The starting design is an antibody Fv directed at an HTH cro/C1-type domain-containing protein from Pseudomonadota. Its VH loops lie across the target's first and last helices and the tail that follows, while VL touches the edges of the site.

Target: MDAGLAFGKILRERRKLAGLTQEKLALEADVQRNYVSLIERGVHQPTINVIFKLAAALKCQPSALIADVEAIANEAVET

Starting design: VH: QVQLVQSGAEVKKPGASVKVSCKAFGYTFTRYFMHWVRQAPGQGLEWVGWIFLQNGRTNYAQKFQGRVTMTRDTSISTAYMELSRLRSDDTAVYYCARMYMKIDALNIWGQGTMVTVSS VL: DIQMTQSPSSVSASVGDRVTIACRASESENDVFNWYQQRPGKAPQLLIYATSNLHSGVPSRFSGSGSGTDFTLTINSLQPEDFATYYCQQYRDNIITFGGGTKLEIK

The two are predicted to dock like this:
């Protein structure tokens, strides 16, 4: 799976588990709401600085986000 | 061969707990979300929750909050679901199923574990 | 919460028939819709993912379609092995909701 798509899937999952709308996450991370939407859909990849802002807003380590991303990005094609 | 093998059938009394295991074979266990789904006799499928096997993060259906605990042991590629304070309406077959995030679907299922709760 | 209404709850059909099974979600936000087949005494198996994509090994007589809140599974020219229960499934925000199932029985 493309790493940008994997990041978008993980960001959406962690945001929803935290009970945050895209708008609330964007406000907390000091980014545009539309940018959160584009990242979650895999249309845009976040910069390193944006990854740190999103992690802070989610109250997790940037390294924890990237570890999640690495796991699902490396899912093998099965059957 | 890619497969999920679950523990054997259980018979429990109301108020007890049950712990079902699900062992993965033939793929890298920690890369996937594992879902648990149950099916009461003659009934449809009901989602219980998931565990992310990489780090143990969980999300439970609201109906099961406070009664279900999902864990894993990465050293033996095994996921667990424990359901406490059992009632007769918890009688069901419990399935583990692997989420393939590339296609957003449960593409590998365990054989199921029958849990019977009766006096 | 999302409700999934699946119809009919059962259908009786003959080998060679065409059967259509419907699924309706109470709401949709571009959610993923999947179909599973469960043969008697067996675990469910993935049949169709993302509305219309056949999972590996699924015969071409199966097809899926739909959009928004309305989705269908069609089986052309039923075979003996197709008599099973079929479940639609919505995947939304890491939450899974199943339809009530459609039991397909031999006539």

All structures and outcomes here reflect how a predictive model sees the interface, and none comes from a laboratory measurement. Numbering is sequential along each chain, and binder residues are marked VH or VL.

VH Phe33 and Trp50 rest against target Glu13, and VH Phe52 against target Asp68 and Ile72. VH Tyr32, Arg98 and Tyr100 meet the acidic tail, from target Glu75 to Glu78.

## Round 1: VH 98 and VL 56

What happens on swapping VH Arg98 to Lys and VL Ser56 to Thr?

Result: Predicted binding is reduced, so the starting design stays. The lysine forms salt bridges with target Glu75 as well as Glu78. However, VL 56 and VH Tyr32 lose their hydrogen bonds to the tail's backbone, which may outweigh that gain. The blame cannot be assigned to either swap alone.

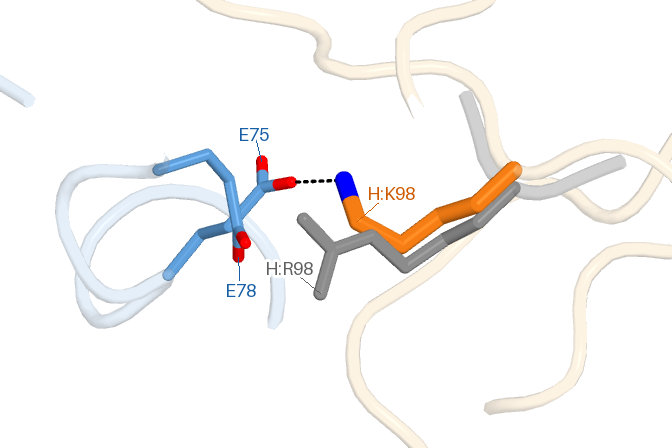
VH Arg98 to Lys beside target Glu75 and Glu78, with the old side chain gray, the new one orange and the target's residues blue. The close-ups each come from a single predicted structure, whose polar contacts are dashed; the description keeps to bonds found in a majority of the models.

## Round 2: VH 31

How does VH Arg31 to Asn fare?

Result: Predicted binding is improved, and the swap is kept. Asparagine still touches target Ala71 and Asn74 and hydrogen-bonds to the Asn74 backbone, giving up only Glu75. A shorter, less flexible side chain may hold this helix end at lower cost.

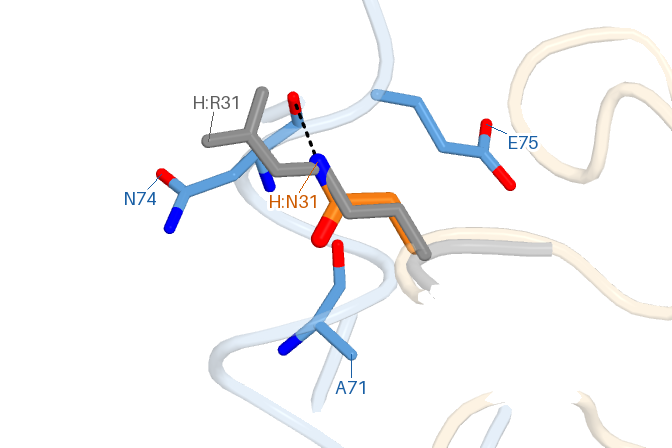
VH Arg31 to Asn near target Ala71, Asn74 and Glu75.

## Round 3: VH 58 and 102

What follows from pairing VH Thr58 to Tyr with VH Lys102 to Arg?

Result: The pair scores above the best design so far, and both are carried forward. VH 58 only grazes target Leu17 either way. VH 102 keeps its backbone hydrogen bond to target Glu75, while the arginine adds contact with Met1 and Glu75 and bonds to the backbone of Ala73 and Glu75. These new bonds could explain the gain, though neither swap is tested alone.

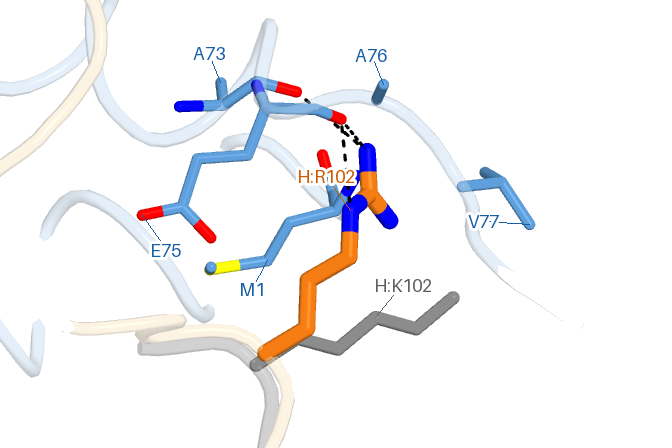
VH Lys102 to Arg among target Met1, Ala73 and Glu75.

## Round 4: VH 100

What does VH Tyr100 to Asp do?

Result: It is predicted to weaken binding greatly and is dropped. Tyrosine lies against target Glu75 and Glu78 and hydrogen-bonds to the tail's backbone. With aspartate, the complex cannot be placed reliably, plausibly because a broad ring gives way to a negative charge that the glutamates repel.

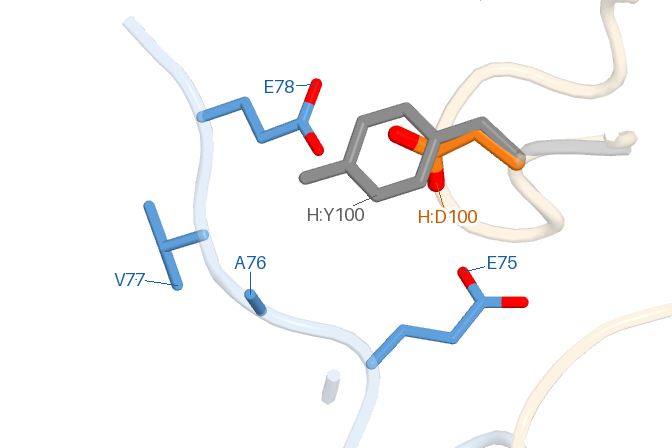
VH Tyr100 to Asp, overlaid on the earlier pose, along target Glu75 to Glu78.

## Round 5: VH 32

How does VH Tyr32 to His compare?

Result: It scores far below the best design so far. Tyrosine touches target Glu75 and hydrogen-bonds to the Ala76 backbone, whereas the histidine variant has no dependable modelled position. The smaller ring may fall short of that backbone.

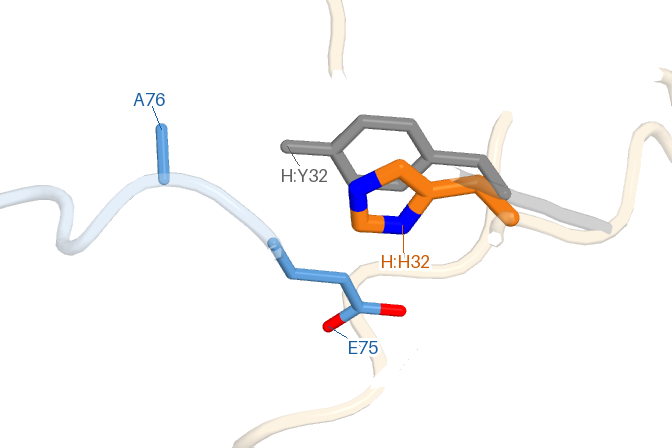
VH Tyr32 to His, overlaid on the earlier pose, with target Glu75 and Ala76.

## Round 6: VH 57

What is the effect of VH Arg57 to Asn?

Result: Predicted binding is essentially unchanged, and arginine stays. Its salt bridges to target Glu13 and Asp68 vanish in the variant, but so does its close approach to the like-charged Arg14. Asparagine touches target Leu17 instead, and the gains and losses may cancel.

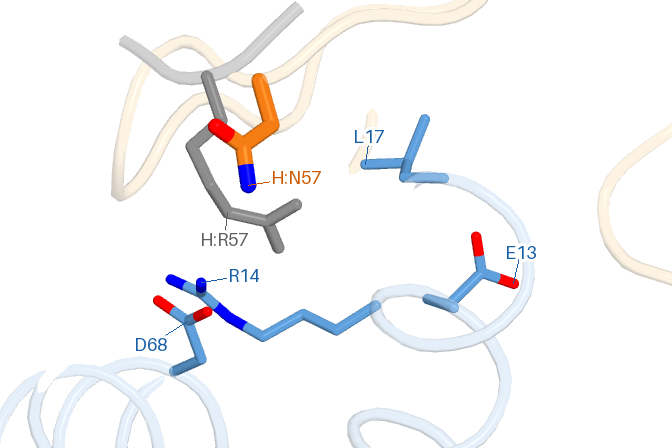
VH Arg57 to Asn amid target Glu13, Arg14, Leu17 and Asp68.

## Round 7: VH 99

What comes of VH Met99 to Asn?

Result: Predicted binding is sharply reduced, so methionine remains. It only brushes target Glu75, yet the variant cannot be positioned with confidence. The contacts do not explain this; perhaps the hydrophobic side chain supports its loop from within.

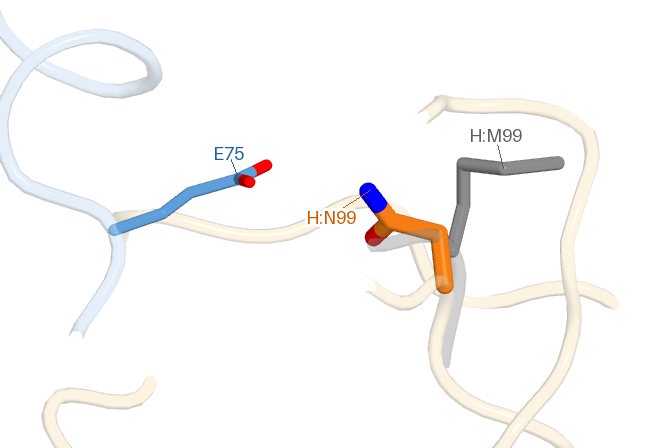
VH Met99 to Asn, overlaid on the earlier pose, near target Glu75.

## Round 8: VH 54

Where does VH Gln54 to Leu lead?

Result: It is predicted to strengthen binding and is kept. Contact shifts from target Ala71 to Ala67, and VH Phe52 also leaves target Ala71. A nonpolar side chain probably suits this alanine-bearing helix face better than an amide does.

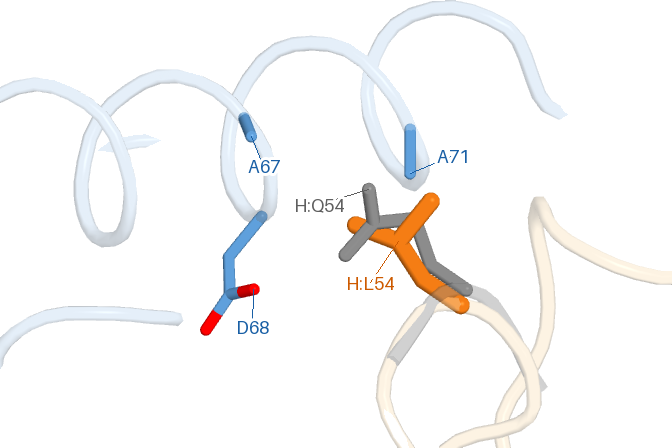
VH Gln54 to Leu beside target Ala67, Asp68 and Ala71.

## Round 9: VH 98

How does the design respond to VH Arg98 to Ser?

Result: The variant scores far below the best design so far. Serine cannot reproduce arginine's salt bridge to target Glu78, and no reliable arrangement of the complex emerges. Arginine may also brace the base of its loop, so the loss could go beyond charge.

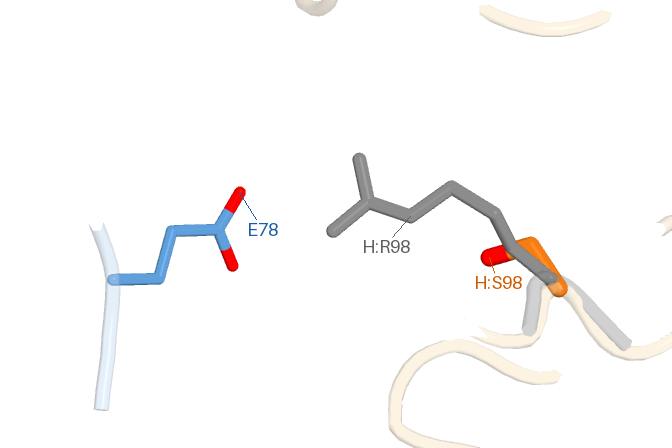
VH Arg98 to Ser, overlaid on the earlier pose, with target Glu78.

## Round 10: VH 32

What happens with VH Tyr32 to Lys?

Result: Predicted binding is reduced, and tyrosine stays. Lysine gains salt bridges to target Glu75 and Glu78 but lacks the hydrogen bond to the Ala76 backbone. VH Asn31 and Tyr100 also lose bonds to the target's backbone, suggesting that fit matters more here than added charge.

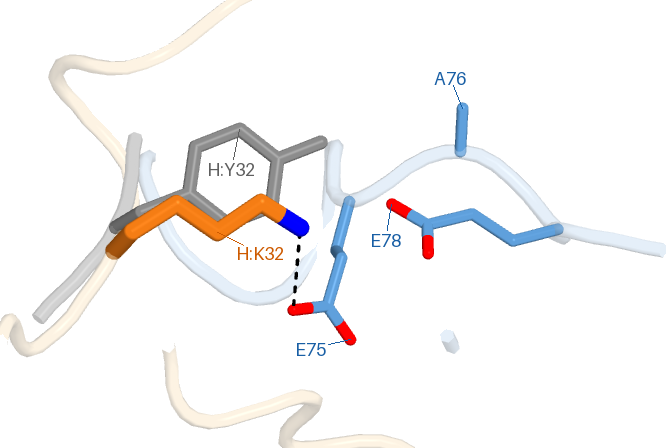
VH Tyr32 to Lys near target Glu75, Ala76 and Glu78.

## Round 11: VH 54 and 57

How do VH Leu54 to Tyr and VH Arg57 to Lys fare together?

Result: They are predicted to weaken binding greatly, and neither is kept. Tyrosine reaches target Ala71 as well as Ala67. Lysine loses the salt bridges to target Glu13 and Asp68 but, unlike asparagine in round 6, remains close to Arg14. Uncompensated repulsion may outweigh new contacts elsewhere, although the bulky tyrosine could also contribute.

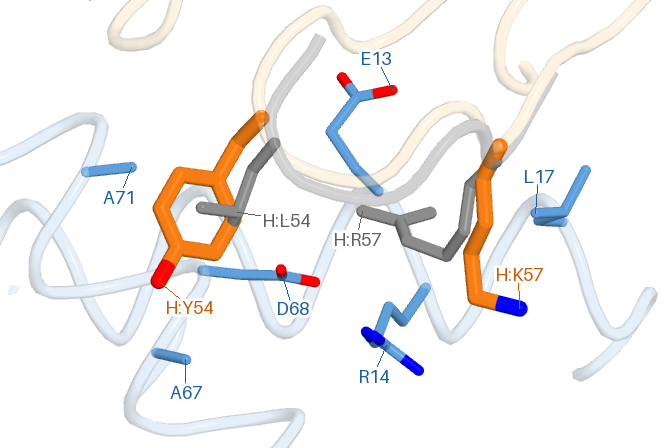
VH Leu54 to Tyr and Arg57 to Lys with target Glu13, Arg14, Ala67, Asp68 and Ala71.

## Round 12: VH 107 and VL 56

What about VH Asn107 to Tyr with VL Ser56 to Gln?

Result: The pair scores below the best design so far. VH 107 trades its hydrogen bond to target Glu78 for simple contact, and VH Tyr100 lets go of target Ala76. VL 56 skims target Thr79 before and after. A looser hold on the tail seems likely, but the swaps are not separated.

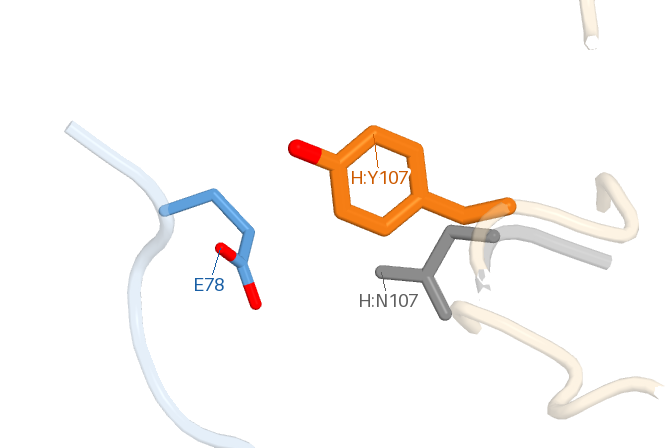
VH Asn107 to Tyr beside target Glu78.

## Round 13: VH 100

What does VH Tyr100 to His bring?

Result: Predicted binding is about unchanged, and tyrosine is retained. Histidine keeps the hydrogen bond to the target's Ala76 backbone and adds another to Glu75. VH 98, 100 and 107 all release target Glu78, while VH 100 and 107 pick up target Thr79, apparently an even trade.

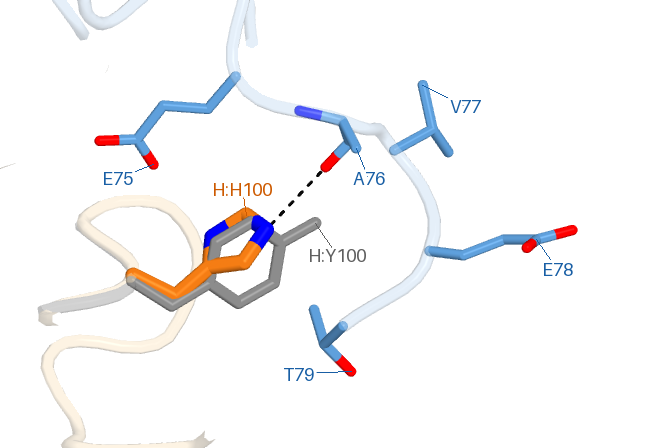
VH Tyr100 to His along target Glu75 to Thr79.

## Round 14: VH 31

Where does VH Asn31 to Ser rank?

Result: It scores below the best design so far. Serine hydrogen-bonds to the backbone of target Ala71 instead of Asn74 and touches Glu75, while VH Met101 loses target Ile72. Serine may be too short for the bond that both arginine and asparagine make.

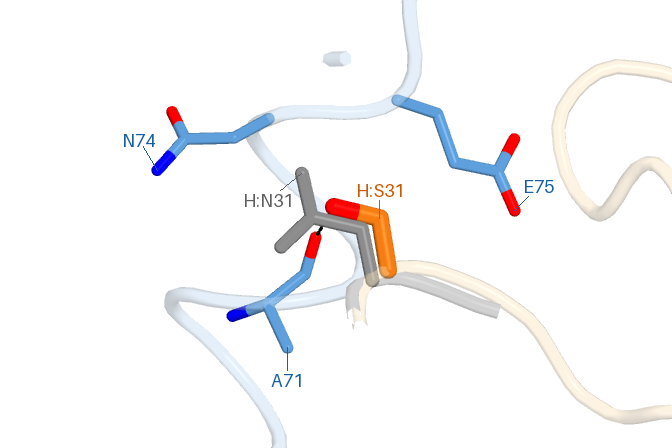
VH Asn31 to Ser near target Ala71, Asn74 and Glu75.

## Round 15: VH 107

What follows from VH Asn107 to Phe?

Result: Predicted binding is reduced, so asparagine stays. The ring rests against target Glu78 but cannot hydrogen-bond to it. This single swap echoes round 12 and suggests that a small polar partner suits that glutamate.

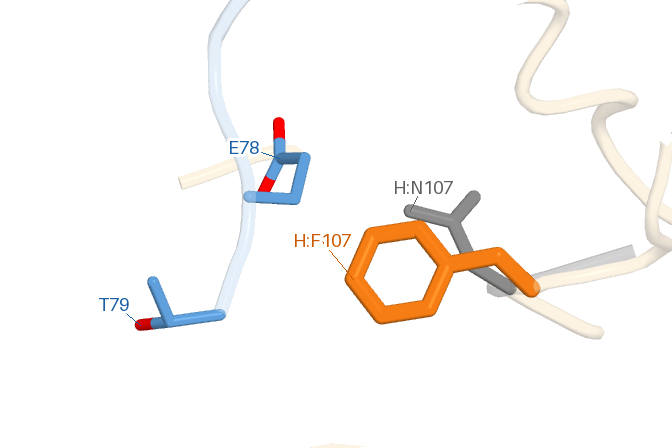
VH Asn107 to Phe with target Glu78 and Thr79.

## Round 16: VH 32 and VL 56

How does VH Tyr32 to Lys behave alongside VL Ser56 to Thr?

Result: The pair is predicted to weaken binding and is set aside. Lysine makes the same salt bridges as in round 10, and the same bonds to the target's backbone disappear. Threonine sits more fully against target Thr79, which apparently does not compensate.

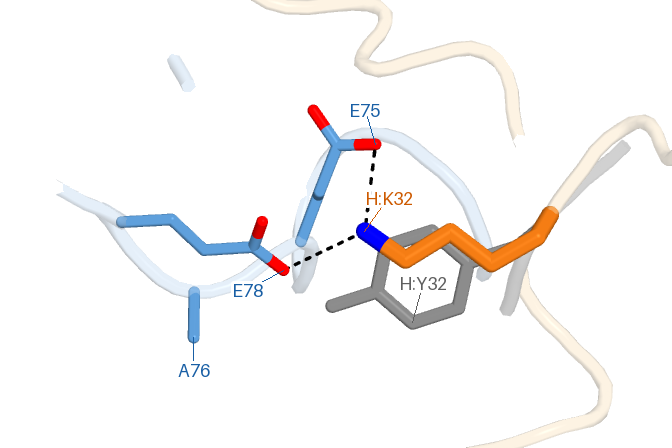
VH Tyr32 to Lys beside target Glu75, Ala76 and Glu78.

## The resulting design

The best design overall scores far above the start. It carries VH Arg31 to Asn, Gln54 to Leu, Thr58 to Tyr and Lys102 to Arg, with VL unaltered.

Final design: VH: QVQLVQSGAEVKKPGASVKVSCKAFGYTFTNYFMHWVRQAPGQGLEWVGWIFLLNGRYNYAQKFQGRVTMTRDTSISTAYMELSRLRSDDTAVYYCARMYMRIDALNIWGQGTMVTVSS VL: DIQMTQSPSSVSASVGDRVTIACRASESENDVFNWYQQRPGKAPQLLIYATSNLHSGVPSRFSGSGSGTDFTLTINSLQPEDFATYYCQQYRDNIITFGGGTKLEIK

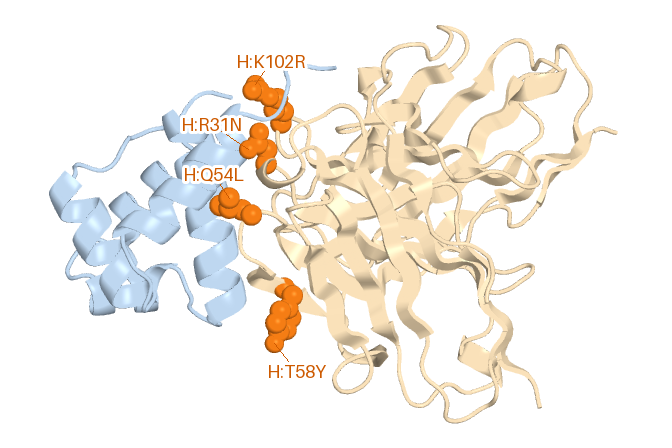
The final complex, with the target pale blue, the binder pale orange and side chains that differ from the start as orange spheres.

The predictions favor a binder that hydrogen-bonds to the backbone at the end of the target's last helix and along its tail. That means asparagine at VH 31, tyrosine at VH 32 and a polar ring, tyrosine or histidine, at VH 100. VH Arg102 joins this network, though it is tested only together with VH Tyr58. Nearby, the predictions favor keeping VH Arg98, Met99 and Asn107.

On the helices, nonpolar leucine is favored at VH 54, and VH 57 accepts either a salt-bridging arginine or a neutral asparagine. The aromatic VH Phe33, Trp50 and Phe52 and the acidic VH Asp104 and VL Asp93 also hold this surface in the model, but are never varied.

The predictions argue against aspartate at VH 100, small polar residues at VH 98 or 99, serine at VH 31, histidine or lysine at VH 32, large rings at VH 107, and VH Tyr54 paired with Lys57. Although the tail is acidic, extra salt bridges to it are not favored when they come at the cost of hydrogen bonds to its backbone.